# Shaping a nanobody against a PriB/PriC domain protein

The target, a primosomal replication protein PriB/PriC domain protein from Gammaproteobacteria: MRLDQIQQMIDKYVEAELAVLEGKSITFNGRNVTRENLAEIRKGREYWEERLSKVQRQQAHQNASGRFKLVRF

The starting nanobody: QVQLVESGGGLVQAGGSLRLSCAASGSLSGLYIVGWYRQAPGKERELVAAIILASGITYYADSVKGRFTISRDNAKNTVYLQMNSLKPEDTAVYYCAALNLDTGSSYWGQGTQVTVSS

The predicted pose of the binder on its target:
């Protein structure tokens, strides 16, 4: 899954969390959700944040490996 | 109990920049999300940007992406909104809010006026 797609998912969950915290009832992932669903929405956002972190660590590792050539053995 | 005070609003020409500050008087744990909202006359209050304090993840409304930046000072209970490339449609009262993700409690500032002239 691409980094920008992961960010889009995070954005959707943040919007939903804030909407229900404001007292709204919204349609989210084909369901009506309210403040009663806050814990479920939060867990979903945390899942996508973990996915983002994994992709970012993988990219940082690849960039660090590319910058430090193994020229001395 | 948390009190929030916004500052940094004012009158600016289109294309200009402003930095808003949201200072918290009480402790803001990682259980909070801090958001900037705005309300123009005759319009509903809308979310502009937010930062999740536990993770540092930021959110921006499409209308401000690439122009506004939310950040926080690690040493202070302060959240900033840097507003660049301002447009007349950005004119509004800007509110800072801290929302507790566990309890659902919210705290709101009194607002600061931002006016962008053409």
């Amino acid at each position: 899954m691409r980094l920008d797609q992961i960010q889009q998912m995070i954005d959707k969950y943040v919007e939903a969390e804030l909407a229900v915290l404001e007292g709204k009832s919204i349609t989210f992932n084909g369901r009506n959700v309210t403040r009663e669903n806050l814990a479920e929405i939060r867990k979903g956002r945390e899942y996508w944040e973990e996915r983002l972190s994994k992709v970012q660590r993988q990219q940082a590792h690849q960039n660090a490996s590319g910058r430090f050539k193994l020229v001395r053995f | 109990q948390v009190q929030l005070v916004e500052s940094g609003g004012g009158l600016v020409q289109a294309g200009g920049s402003l930095r808003l500050s949201c200072a918290a008087s009480g402790s803001l744990s990682g259980l909070y999300i801090v958001g900037w909202y705005r309300q123009a006359p005759g319009k509903e209050r809308e979310l502009v940007a937010a930062i999740i304090l536990a993770s540092g993840i930021t959110y921006y409304a499409d209308s401000v992406k690439g122009r506004f930046t939310i950040s926080r000072d690690n040493a202070k209970n302060t959240v900033y909104l840097q507003m660049n490339s301002l447009k007349p449609e950005d004119t509004a009262v800007y509110y800072c809010a801290a929302l507790n993700l566990d309890t659902g409690s919210s705290y709101w500032g009194q607002g600061t006026q931002v006016t962008v002239s053409s």

The site is largely helical, with target V14, L18 and L21 forming a hydrophobic patch among charged residues such as E15, E22, R42 and E49. Everything said here about structure and binding comes from computer prediction, not measurement.

Numbering runs sequentially along each chain, without an antibody scheme. Swapped positions belong to the binder and their contact partners to the target. The starting nanobody is the first lead.

## 1. Position 104

What does G to A at position 104, in CDR3, do? The modelled interface improves, making this the current lead. Glycine offers R35 a backbone hydrogen bond, whereas alanine rests against it, and binder L101 now meets target R42. The added methyl may help settle the loop.

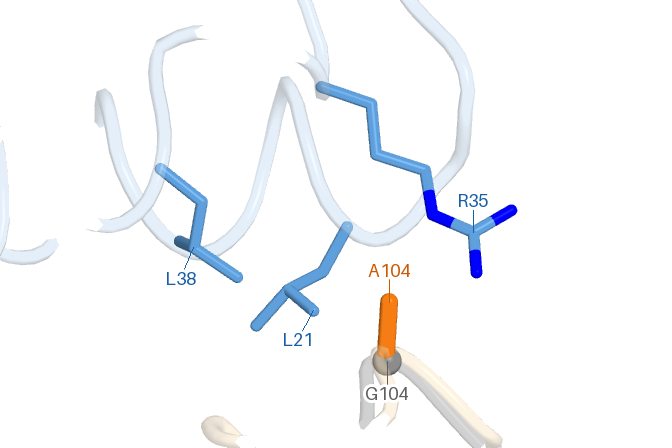
G to A at position 104 near L21, R35 and L38, with the old side chain gray, the new one orange and target residues blue. Throughout, dashed lines are the polar contacts of just the one model drawn; a bond that most other predictions lack is treated as absent in the text.

## 2. Positions 50, 58 and 104

How about A to S at position 50, T to V at 58 and A to P at 104? The predicted effect is strongly negative, with no reliable placement of the binder. The CDR2 residues A50 and T58 only graze L18 and D11 in the lead. Proline may distort CDR3 beside R35, but no swap is isolated.

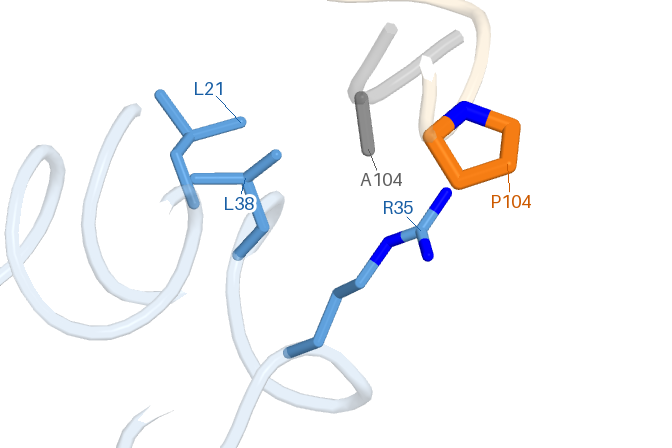
A to P at position 104, overlaid on the earlier pose, near L21, R35 and L38.

## 3. Positions 31 and 58

What follows from L to F at position 31 and T to H at 58? The modelled interaction gets weaker. In CDR1, phenylalanine loses leucine's faint touch on R42, while histidine only brushes Q7 and D11. Such marginal contacts do not explain the decline.

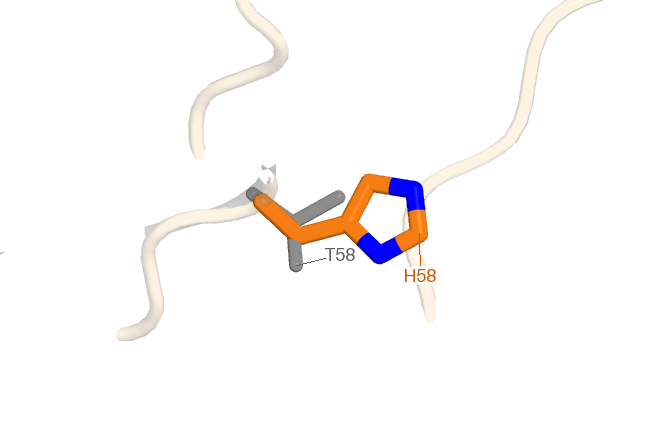
T to H at position 58, with no target residue near enough to draw.

## 4. Positions 55 and 99

Suppose we try S to I at position 55 and L to V at 99? The modelled interface deteriorates sharply, leaving the pose uncertain. Isoleucine cannot reproduce serine's hydrogen bond to E49, and valine has less reach toward L21 than leucine. Either could matter.

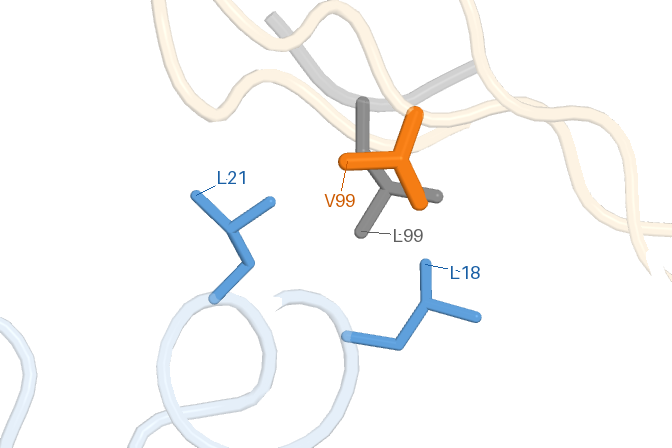
L to V at position 99 near L18 and L21.

## 5. Positions 57 and 101

And I to Y at position 57 with L to T at 101? The predicted effect is strongly positive, and this becomes the current lead. Isoleucine lies against E49, but tyrosine reaches I10 and L52 and hydrogen-bonds to D11 and the Q7 backbone. At 101, leucine's contact with R42 gives way to threonine nestling against L38 and E17, hydrogen-bonding to the latter.

Both newcomers combine a hydroxyl with nonpolar surface, plausibly suiting this mixed site. Binder R45 also gains a salt bridge to target E22, while binder A104 stops resting against target R35.

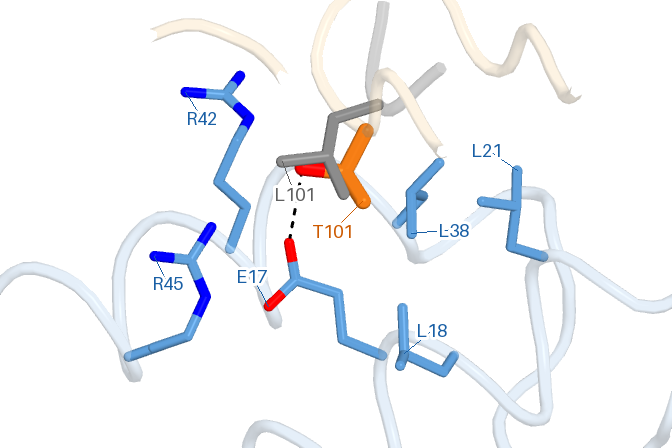
L to T at position 101 near E17, L38 and R42.

## 6. Position 57

What does Y to N at position 57 change? The predicted effect is about neutral, so tyrosine stays. Asparagine exchanges tyrosine's contacts for a hydrogen bond to E49, and binder K65 forms a salt bridge with target D11. These may compensate, and the ring appears dispensable.

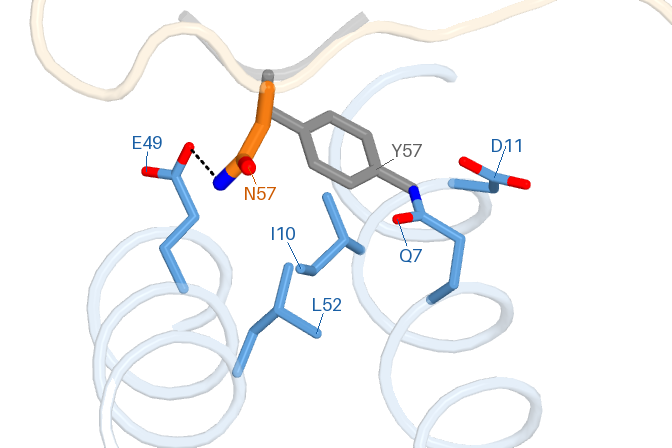
Y to N at position 57 near Q7, D11, E49 and L52.

## 7. Positions 101 and 104

Where do T to R at position 101 and A to W at 104 take us? The modelled interaction gets much weaker. Tryptophan keeps the backbone bond to R35 and adds contact with L38, A39 and R42. Arginine abandons E17 and L38, making a backbone bond with R42 but bringing like charges together. Binder R45 and D102 lose their salt bridges, so the bulk may disturb neighbours.

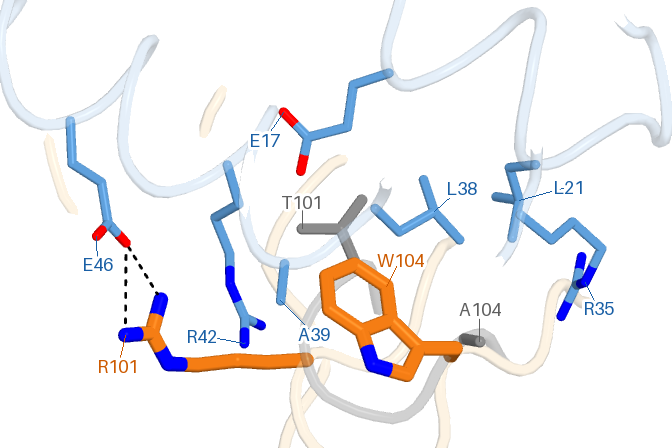
T to R at position 101 and A to W at 104 near E17, R35, L38 and R42.

## 8. Positions 52 and 99

How do I to K at position 52 and L to H at 99 fare? The modelled interface deteriorates. Lysine forms a salt bridge with E49 but puts positive charge beside target R45, where isoleucine sat, and binder S55 loses its bond to E49. Histidine still meets L18 and L21, though its polarity probably suits them less than leucine does.

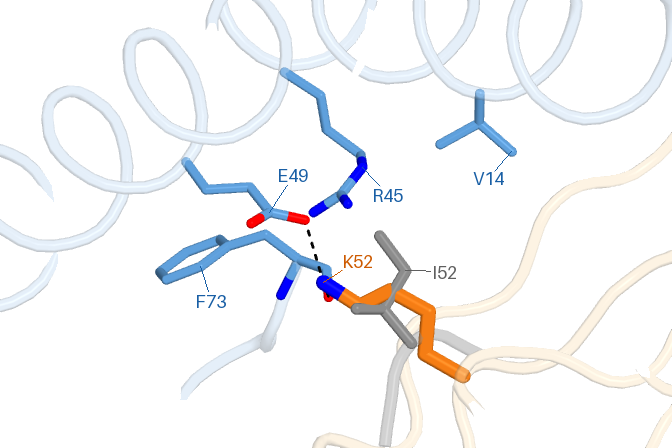
I to K at position 52 near target V14, R45 and E49.

## 9. Positions 33 and 101

What about I to L at position 33 and T to P at 101? The predicted effect is strongly negative. In CDR1, leucine retains L18 and adds E17. Proline touches R42 instead of E17 and L38, and the framework salt bridge to E22 disappears. Losing threonine is a plausible, unisolated cause.

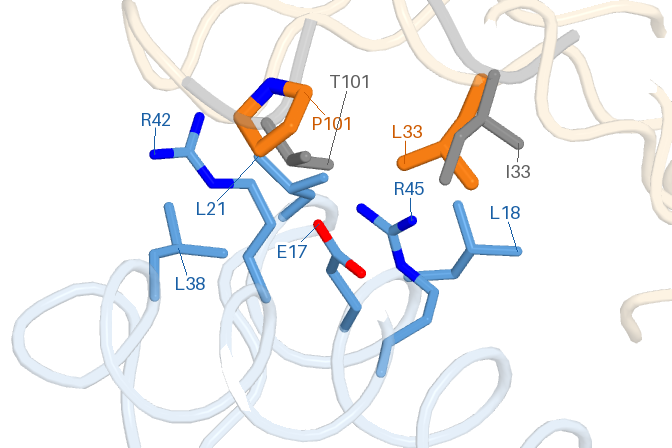
I to L at position 33 and T to P at 101 near E17, L18, L38 and R42.

## 10. Positions 57, 101 and 105

What comes of Y to V at position 57, T to M at 101 and S to E at 105? The modelled interface deteriorates greatly. Valine and methionine lie against E49 and R42 respectively, like the starting residues, without the hydroxyls' hydrogen bonds. Glutamate finds no stable partner where serine skimmed L21. The change may simply undo trial 5.

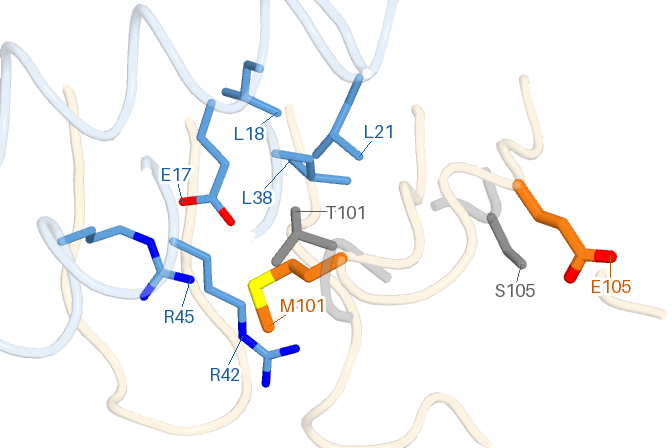
T to M at position 101 and S to E at 105 near E17, L21, L38 and R42.

## 11. Positions 33 and 99

How does the complex respond to I to K at position 33 and L to R at 99? The modelled interaction gets far weaker, and no dependable pose emerges. Both original residues cover L18, with L99 also covering L21. Burying charges against these leucines is probably costly, despite the glutamates nearby.

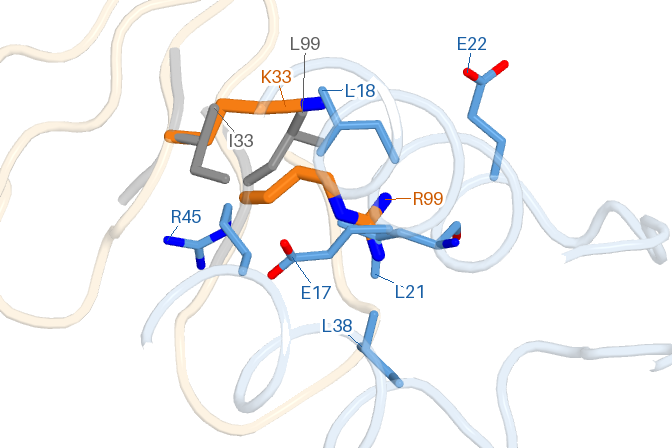
I to K at position 33 and L to R at 99, overlaid on the earlier pose, near L18, L21 and E22.

## 12. Positions 52 and 101

What happens with I to F at position 52 and T to K at 101? The predicted effect is heavily negative. Phenylalanine spreads beyond target R45 to V14, E17 and L18, while lysine leaves E17 and L38 for R42. The pose shifts, separating binder I33 from target L18 and binder S55 from target E49, which suggests crowding.

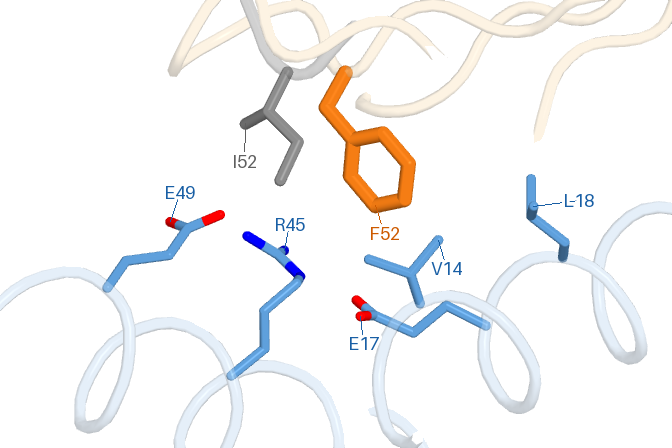
I to F at position 52 near target V14, E17, L18 and R45.

## 13. Positions 52, 99 and 102

Consider I to V at position 52, L to F at 99 and D to R at 102: what results? The modelled interaction gets stronger, and all three enter the current lead. Valine preserves contact with target R45. Phenylalanine covers L18 and L21 and extends to E22, plausibly filling the patch better. Arginine lies against R42 despite their like charges, replacing a salt bridge. The framework salt bridge to E22 also goes.

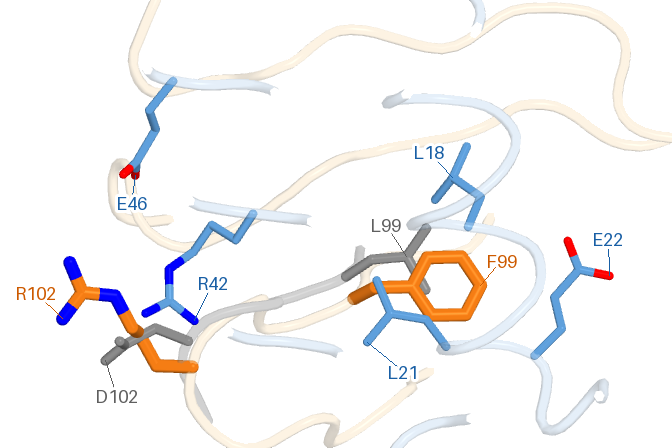
L to F at position 99 and D to R at 102 near L18, L21, E22 and R42.

## 14. Positions 99 and 101

What do F to V at position 99 and T to S at 101 bring? The modelled interface deteriorates. Serine keeps the backbone bond to R42 that threonine makes in the current lead. Valine retains L21 but loses L18 and E22, so reduced coverage is the likelier explanation.

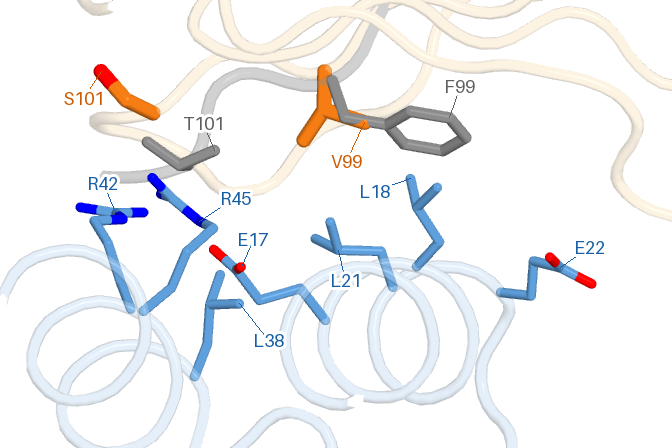
F to V at position 99 and T to S at 101 near L18, L21, E22 and R42.

## 15. Positions 33 and 59

And I to F at position 33 with Y to I at 59? The modelled interaction gets much weaker. Phenylalanine adds target V14, L21 and R45 to its contacts with E17 and L18. Isoleucine keeps D11 and V14 but loses tyrosine's hydrogen bond to E15. Binder Y37 and S55 lose their hydrogen bonds too, suggesting a disturbed fit.

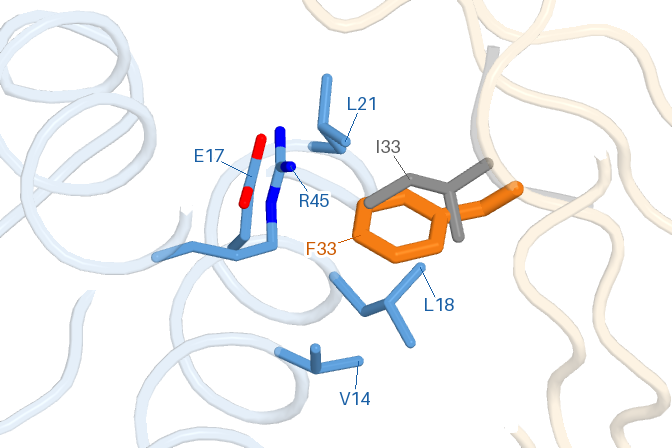
I to F at position 33 near V14, E17, L18 and L21.

## 16. Position 102

What does R to D at position 102 do? The modelled interface is essentially unchanged, so arginine stays, although aspartate restores the salt bridge to R42. Trial 13's gain therefore probably comes from V52, F99 or both.

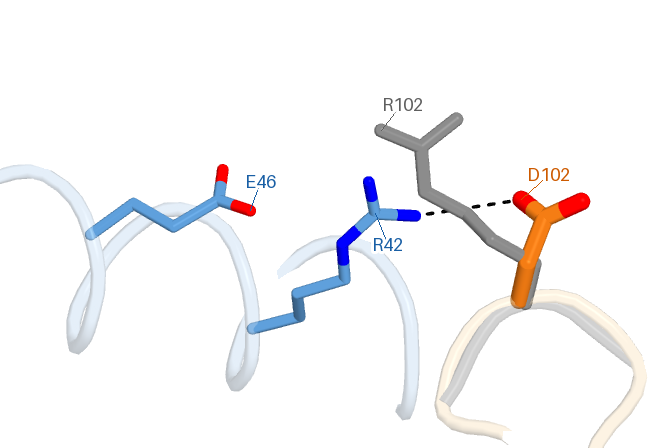
R to D at position 102 near R42 and E46.

## What this target wants

The best design comes from trial 13, carrying V52, Y57, F99, T101, R102 and A104. Its interface is confidently modelled and predicted to be far better than the start's.

Its sequence: QVQLVESGGGLVQAGGSLRLSCAASGSLSGLYIVGWYRQAPGKERELVAAIVLASGYTYYADSVKGRFTISRDNAKNTVYLQMNSLKPEDTAVYYCAAFNTRTASSYWGQGTQVTVSS

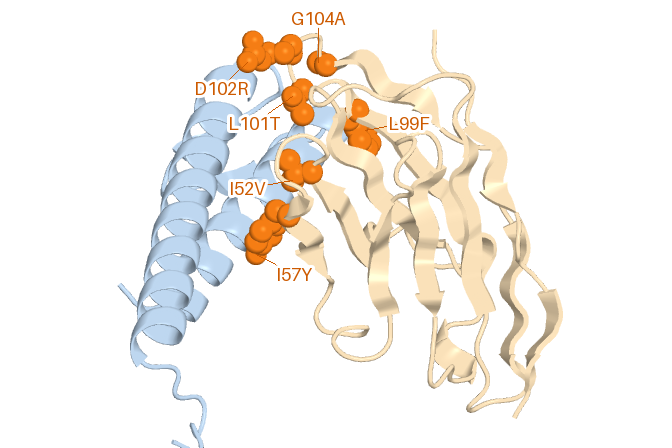
The whole final complex, target pale blue and binder pale orange, with changed side chains as orange spheres.

The predictions favor hydrophobic cover for target L18 and L21, supplied by binder I33, L47 and F99, with compact V52 against target R45. Around it, binder Y37, S55 and Y59 offer hydroxyls to target E22, E49 and E15. In CDR3, they favor threonine at 101 and alanine at 104. Position 57 accepts tyrosine or asparagine, and 102 either arginine or aspartate.

They disfavor designs with positive charge at 33, 52, 99 or 101, aromatic bulk at 33, 52 or 104, valine at 99, or proline at 101 or 104. These warnings all come from combined swaps, so individual blame remains uncertain.